A lone tryptophan sits in one of the helices of this target, a lysozyme inhibitor LprI-like N-terminal domain-containing protein from the Burkholderia cepacia complex. The binder set against it was a 116-residue nanobody, numbered here sequentially along its chain rather than by an antibody scheme. All structures and binding changes below were computed, and none was measured.

The target: MQDAACEHALFDLNRYYQKLRRKMPAHSAATLVRAQRAWVAFRDATAPLVGEDGRVDLIGARIATMKRLSETAGNK

The starting nanobody: QVQLVESGGGLVQPGGRLRLSCAASGFTSSPNMRQWYRQSPGTERELVAAIAYSGSRTDYGDSVKGRFTISRDNAKTTVYLEMNSLKPEDTATYYCSAVEGMQQYWGRGTQVTVSS

Folding the sequences together gives this model.
Amino acid sequence: MQDAACEHALFDLNRYYQKLRRKMPAHSAATLVRAQRAWVAFRDATAPLVGEDGRVDLIGARIATMKRLSETAGNK
Amino acid sequence: QVQLVESGGGLVQPGGRLRLSCAASGFTSSPNMRQWYRQSPGTERELVAAIAYSGSRTDYGDSVKGRFTISRDNAKTTVYLEMNSLKPEDTATYYCSAVEGMQQYWGRGTQVTVSS
Repeated sequence: MQDAACEHALFDLNRYYQKLRRKMPAHSAATLVRAQRAWVAFRDATAPLVGEDGRVDLIGARIATMKRLSETAGNK
Repeated sequence: QVQLVESGGGLVQPGGRLRLSCAASGFTSSPNMRQWYRQSPGTERELVAAIAYSGSRTDYGDSVKGRFTISRDNAKTTVYLEMNSLKPEDTATYYCSAVEGMQQYWGRGTQVTVSS
């Protein structure tokens, strides 16, 4: 994957994911790790169905999920 | 098997500078990003710097912004951290990290001590 938009999206996703993982209690962090592994499998299975823009959108949707989880994790 | 090896740590006076290196091997594909973290006793690891595969995007911790620079040489699979204007607060074990396929890998760390 050499596209600049996808590279930047993956960079951002990883930053949000790691930040959230470190903030969570151990059991929630373990759940997040399992969820992210499932998402990677979903992304890989979906990749043949989407074009380059679709791959960026998929990552963007996951970033939005991470941001939402970060907001609610801080409230609990 | 993935390996990350840090080097370049040491003892330095306040205001000094150091350059850390982290050589990587064993990746099945090019890592998406490389990172430097640091940890002082009694604290959690904190991000120091991150760089995308192409080098086109970087991120820095607030406390090091403007003083530290991350760079990478993909031909050598090596990432660098140039540390300038070092302060006693920068004293920590510095860990290099790489991300490939959402998996995060860590080096063993190198000690940086800033003291008069």

The first mutant, G101N in CDR3, was a far better predicted binder. The starting design had no reliable placement on the target, whereas this one settled with its new Asn101 hydrogen-bonded to the target's Arg43. An amide offers arginine an acceptor, and replacing glycine may also have steadied the loop. It became the best design so far.

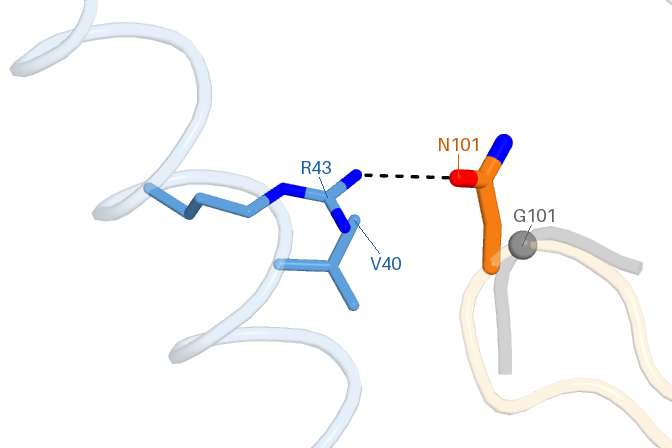
G101N beside the target's Val40 and Arg43, with the old residue in gray, the new side chain in orange and target residues in blue. The close-ups each come from a single predicted structure, whose polar contacts are dashed; the description keeps to bonds found in a majority of the models.

With M33W+R57F, predicted binding was sharply reduced. The binder's Met33, in CDR1, had rested on the target's Phe11, Asn14 and Arg15, while its Arg57, in CDR2, had touched His8 and Phe11 and formed a salt bridge with Asp12. The mutant could not be placed reliably. Tryptophan may have been too bulky, but neither replacement was tested alone.

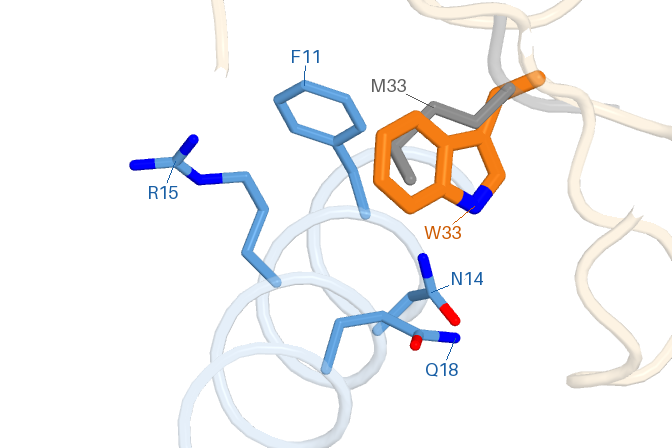
M33W near the target's Phe11, Asn14, Arg15 and Gln18.

S54N in CDR2 left predicted binding essentially unchanged. Ser54 had made two kinds of hydrogen bond to the target's Glu7, including one through the backbone, whereas Asn54 only leaned against it. The binder's Met102 picked up the target's Gln36, perhaps offsetting this and other losses. Serine stayed.

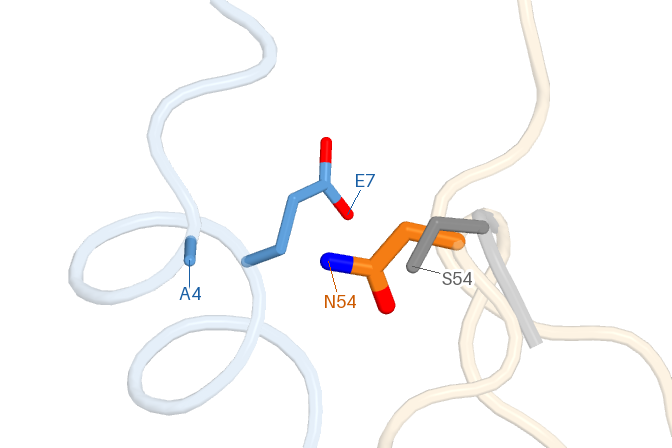
S54N beside the target's Ala4 and Glu7.

Q104F in CDR3 was expected to hurt. Gln104 had only grazed the target's Gln18 and Arg21, and phenylalanine lay against both, plus Tyr17. More contact was no advantage here, possibly because the ring covered polar groups without offering them hydrogen bonds.

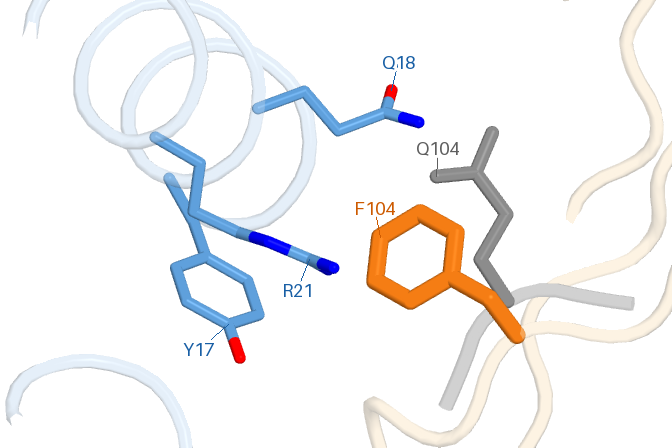
Q104F with the target's Tyr17, Gln18 and Arg21.

Predicted binding improved with A52S+M102F. In CDR2, Ser52 kept alanine's contacts with the target's Glu7 and Phe11 and added a hydrogen bond to Glu7. In CDR3, Met102 had touched the target's Leu13, Asn14, Tyr17 and Val40; phenylalanine also reached Leu10, Gln36 and Trp39, as if filling this largely hydrophobic pocket more completely. Either could have supplied the gain, and both were carried forward.

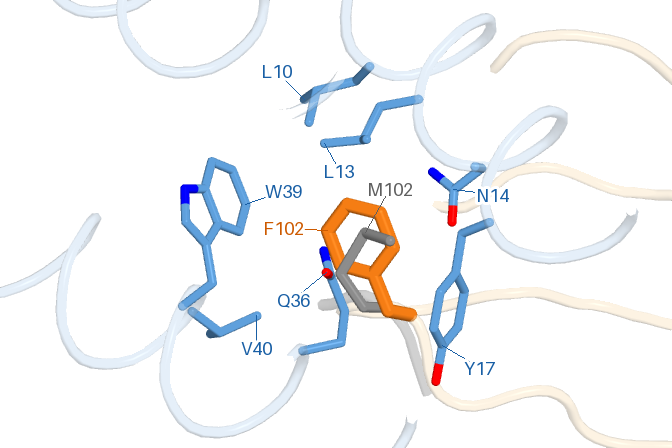
M102F among the target's Leu10, Leu13, Asn14, Tyr17, Gln36, Trp39 and Val40.

Y53N+S56D+R57L+D59A, all in CDR2, gave a much poorer predicted binder with no dependable pose. The original residues had made a backbone hydrogen bond to the target's Glu7 (Tyr53), a hydrogen bond to His8 (Ser56), and salt bridges to Asp12 (Arg57) and Arg15 (Asp59). Removing both charged pairs while adding an acid near Glu7 was plausibly too much at once.

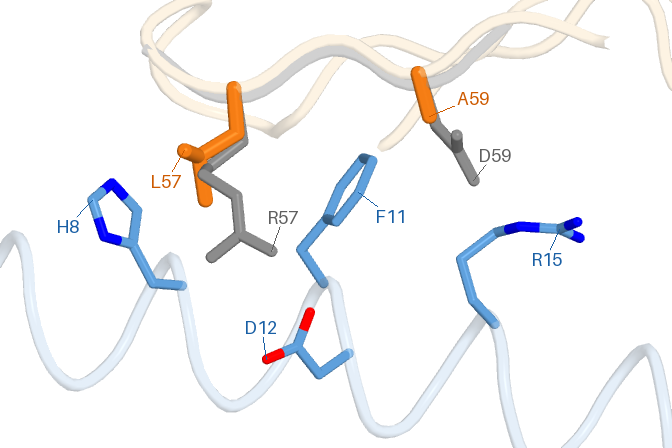
R57L and D59A, laid onto the earlier design's pose, with the target's His8, Phe11, Asp12 and Arg15.

I51F+S52D+F102M+Q104E was expected to hurt badly, and it too lacked a credible pose. The binder's Ile51 and Gln104 had made only glancing contacts. Likelier causes were Asp52, which put a negative charge where serine had bonded to the target's Glu7, and the loss of the ring at 102, though the effects could not be separated.

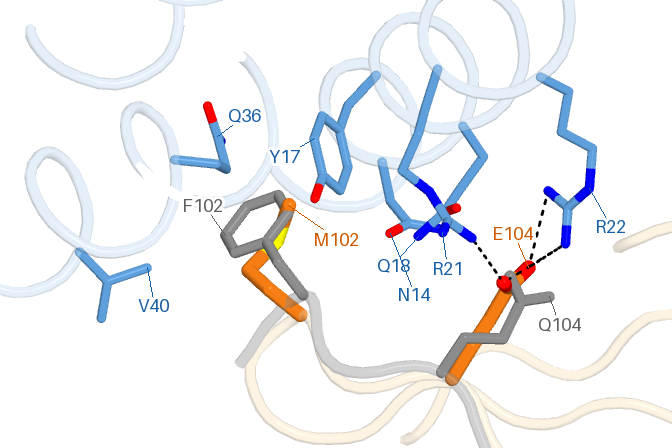
F102M and Q104E with the target's Asn14, Tyr17, Gln18, Arg21, Arg22, Gln36 and Val40.

Predicted binding also fell steeply for S52R+Y53M, again with no trustworthy placement. Both original residues had hydrogen-bonded to the target's Glu7. Arginine might seem a natural partner for that acid, but Ser52 sat against both Glu7 and Phe11, probably leaving little room for a long side chain.

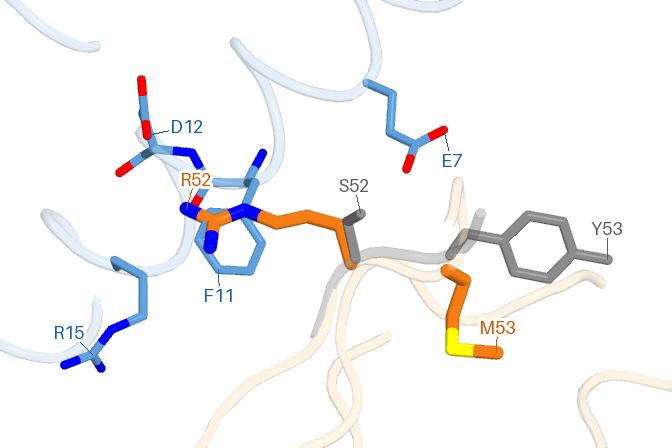
S52R and Y53M, laid onto the earlier design's pose, near the target's Glu7, Phe11, Asp12 and Arg15.

G55P+F102G was a far poorer predicted binder. In CDR2, Gly55 had just brushed the target's Glu7, and proline made no lasting contact. Gly102 gave up the whole pocket except a faint touch on the target's Val40. The emptied pocket was the likeliest cause, although proline may also have distorted its loop.

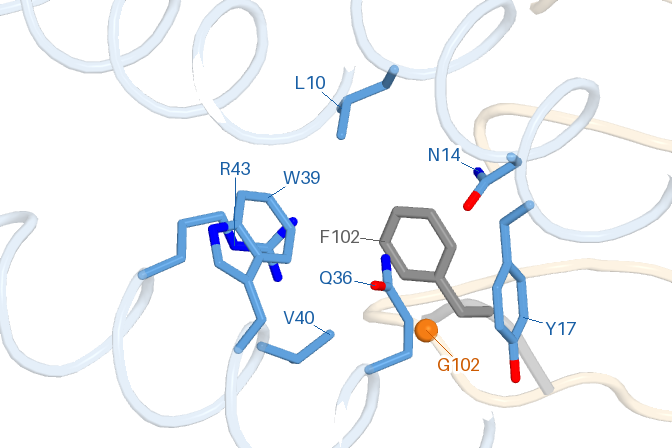
F102G with the target's Leu10, Asn14, Tyr17, Gln36, Trp39, Val40 and Arg43.

S54T+R57I made little difference to predicted binding. Thr54 preserved serine's hydrogen bonds to the target's Glu7, and Ile57 lay across Glu7, His8 and Phe11. The salt bridges to the target's Asp12 and Arg15 both disappeared, so they were apparently replaceable, perhaps by the extra packing. The pair was not kept.

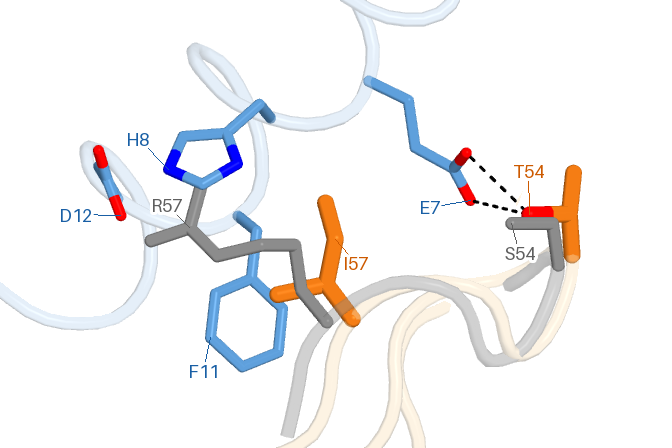
R57I and S54T beside the target's Glu7, His8, Phe11 and Asp12.

R57Y+Q103E was expected to help. Tyr57 traded arginine's salt bridge with the target's Asp12 for a ring lying over Glu7, His8 and Phe11. In CDR3, Gln103 had no consistent partner, but glutamate formed a salt bridge with the target's Arg37. This mutant became the best design so far.

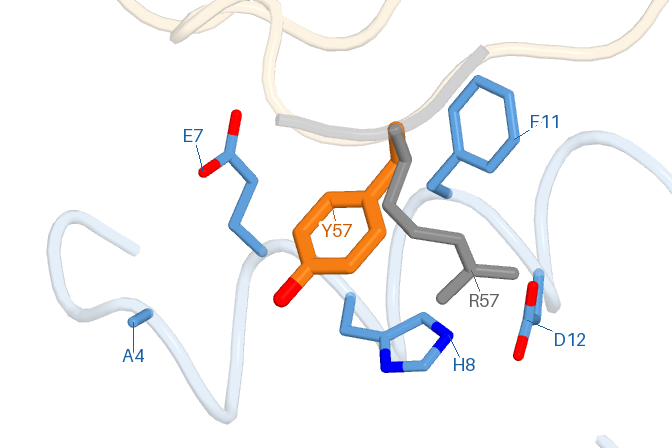
R57Y with the target's Ala4, Glu7, His8, Phe11 and Asp12.

For S30T+M33E, both in CDR1, predicted binding stayed about level. Neither residue at 30 held a contact with the target. Glu33 remained on the target's Phe11, and turned methionine's packing against Asn14 and Arg15 into a hydrogen bond and a salt bridge. Meanwhile the binder's Gln35 and Tyr37 lost their hydrogen bonds to the target's Gln18.

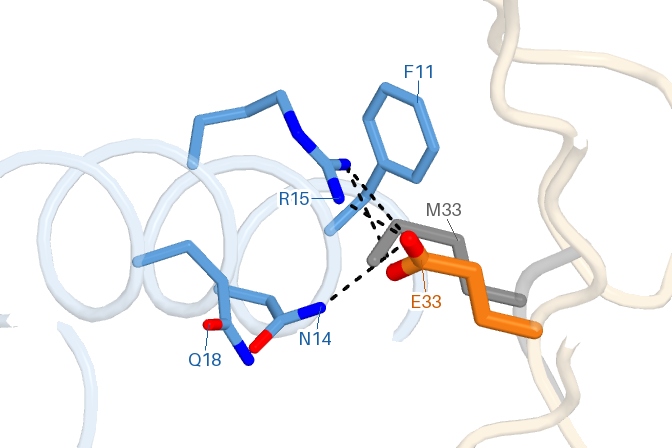
M33E near the target's Phe11, Asn14, Arg15 and Gln18.

M33E alone likewise left predicted binding about where it was. The same bonds to the target's Asn14 and Arg15 appeared and the same bonds to Gln18 vanished, suggesting that gains and losses cancelled. Met33 remained in the best design so far.

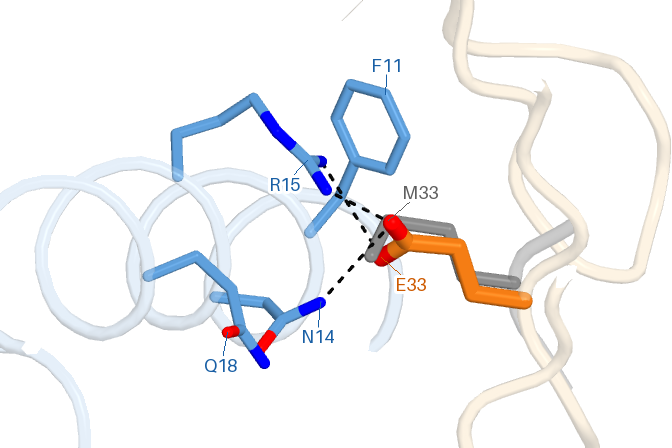
M33E as a single replacement, with the target's Phe11, Asn14, Arg15 and Gln18.

F102H greatly reduced predicted binding. Histidine kept most of phenylalanine's neighbors and even hydrogen-bonded to the target's Asn14, but it no longer reached Leu10. Burying a smaller, polar ring among Leu13, Trp39 and Val40 probably cost more than that bond returned. As a single replacement, it showed how sensitive this position was.

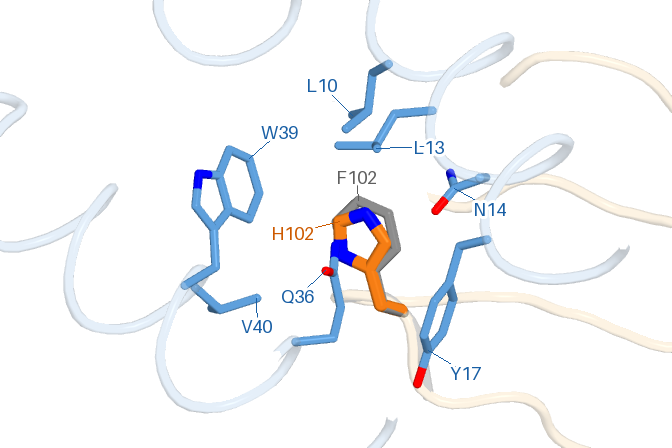
F102H among the target's Leu10, Leu13, Asn14, Tyr17, Gln36, Trp39 and Val40.

S30T by itself had no appreciable effect on predicted binding. Neither serine nor threonine engaged the target from this position, and the replacement was dropped.

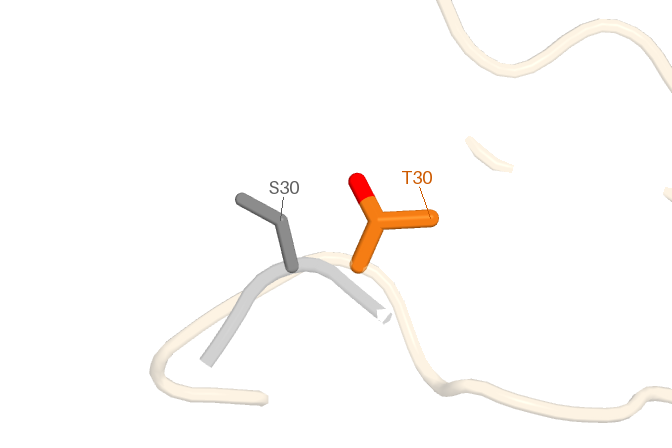
S30T, with no target residue close enough to be drawn.

S54T+Y57I was about as good a predicted binder as the best design so far, which stayed in place. Thr54 again held the target's Glu7, and Ile57 covered the same Glu7, His8 and Phe11 as tyrosine. Since this pairing had now matched both arginine and tyrosine at 57, the earlier gain may have owed more to Glu103.

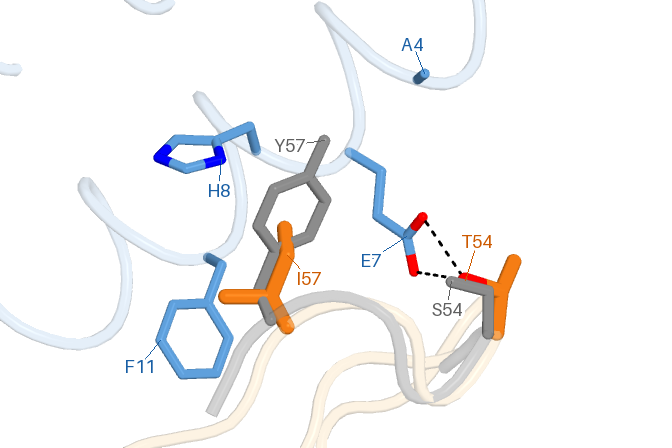
Y57I and S54T beside the target's Ala4, Glu7, His8 and Phe11.

Y57M+Q104S reduced predicted binding. Met57 kept the target's His8 and Phe11 but lost Glu7. Ser104 made a hydrogen bond to the target's Gln18, which glutamine had only skimmed, yet the binder's Gln35 and Tyr37 lost theirs to that residue. Either loss could have contributed.

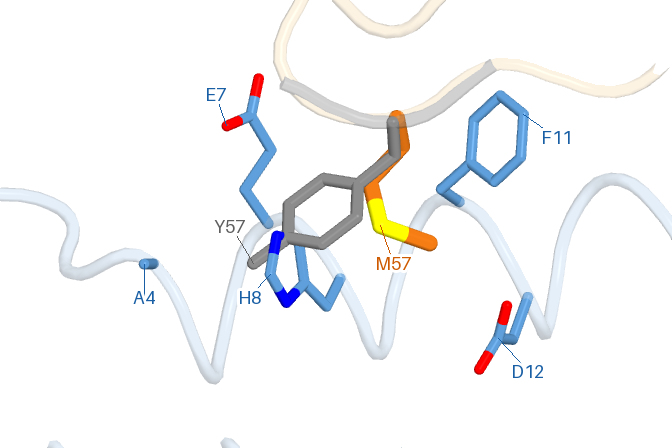
Y57M with the target's Ala4, Glu7, His8, Phe11 and Asp12.

M33E+A50T+Y53P+Q104N improved predicted binding and was kept. Glu33 touched the target's Phe11 and hydrogen-bonded to Asn14, this time without the Arg15 salt bridge. In CDR2, Thr50 lay against Phe11 as alanine had, and Pro53 rested on Glu7 in place of tyrosine's backbone hydrogen bond. Asn104 bonded to the target's Gln18 while the binder's Gln35 and Tyr37 kept their own bonds to it. Because M33E alone had been neutral, the gain probably depended on the other replacements or on the combination.

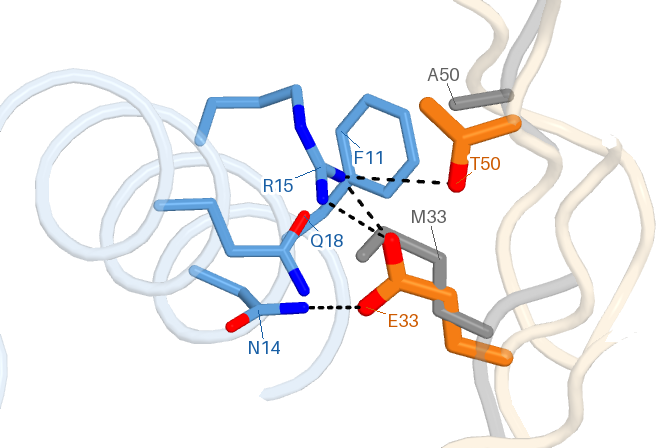
M33E and A50T near the target's Phe11, Asn14, Arg15 and Gln18.

That mutant was the best overall, with a confidently modelled interface and far better predicted binding than the start. It carried M33E+A50T+A52S+Y53P+R57Y+G101N+M102F+Q103E+Q104N.

The final nanobody: QVQLVESGGGLVQPGGRLRLSCAASGFTSSPNERQWYRQSPGTERELVATISPSGSYTDYGDSVKGRFTISRDNAKTTVYLEMNSLKPEDTATYYCSAVENFENYWGRGTQVTVSS

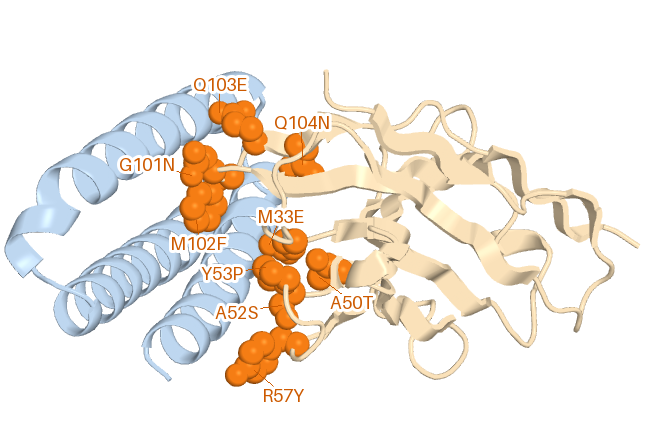
The whole final complex, with the target in pale blue, the binder in pale orange and side chains that differ from the start as orange spheres.

The predictions favored, above all, two neighbors in the binder's CDR3: an asparagine at 101 bonded to the target's Arg43, and a phenylalanine at 102 filling the pocket around Leu10, Leu13, Tyr17, Trp39 and Val40. Beside them, the best design used an acid at 103 for the target's Arg37 and a small amide at 104 for Gln18, which also bonded to the binder's Gln35 and Tyr37.

The other main patch centered on the target's Glu7 and Phe11. There the predictions favored small hydroxyl side chains at binder positions 52 and 54, though 54 also accepted asparagine, and tyrosine or isoleucine at 57. Methionine and glutamate both served at 33, with the binder's Thr50 and Asp59 completing the cover over Phe11.

The clearest things to avoid were a polar ring at 102 and a phenylalanine at 104. Glycine at 102, charge at 52 and tryptophan at 33 also looked unfavorable, though each was seen only alongside other replacements.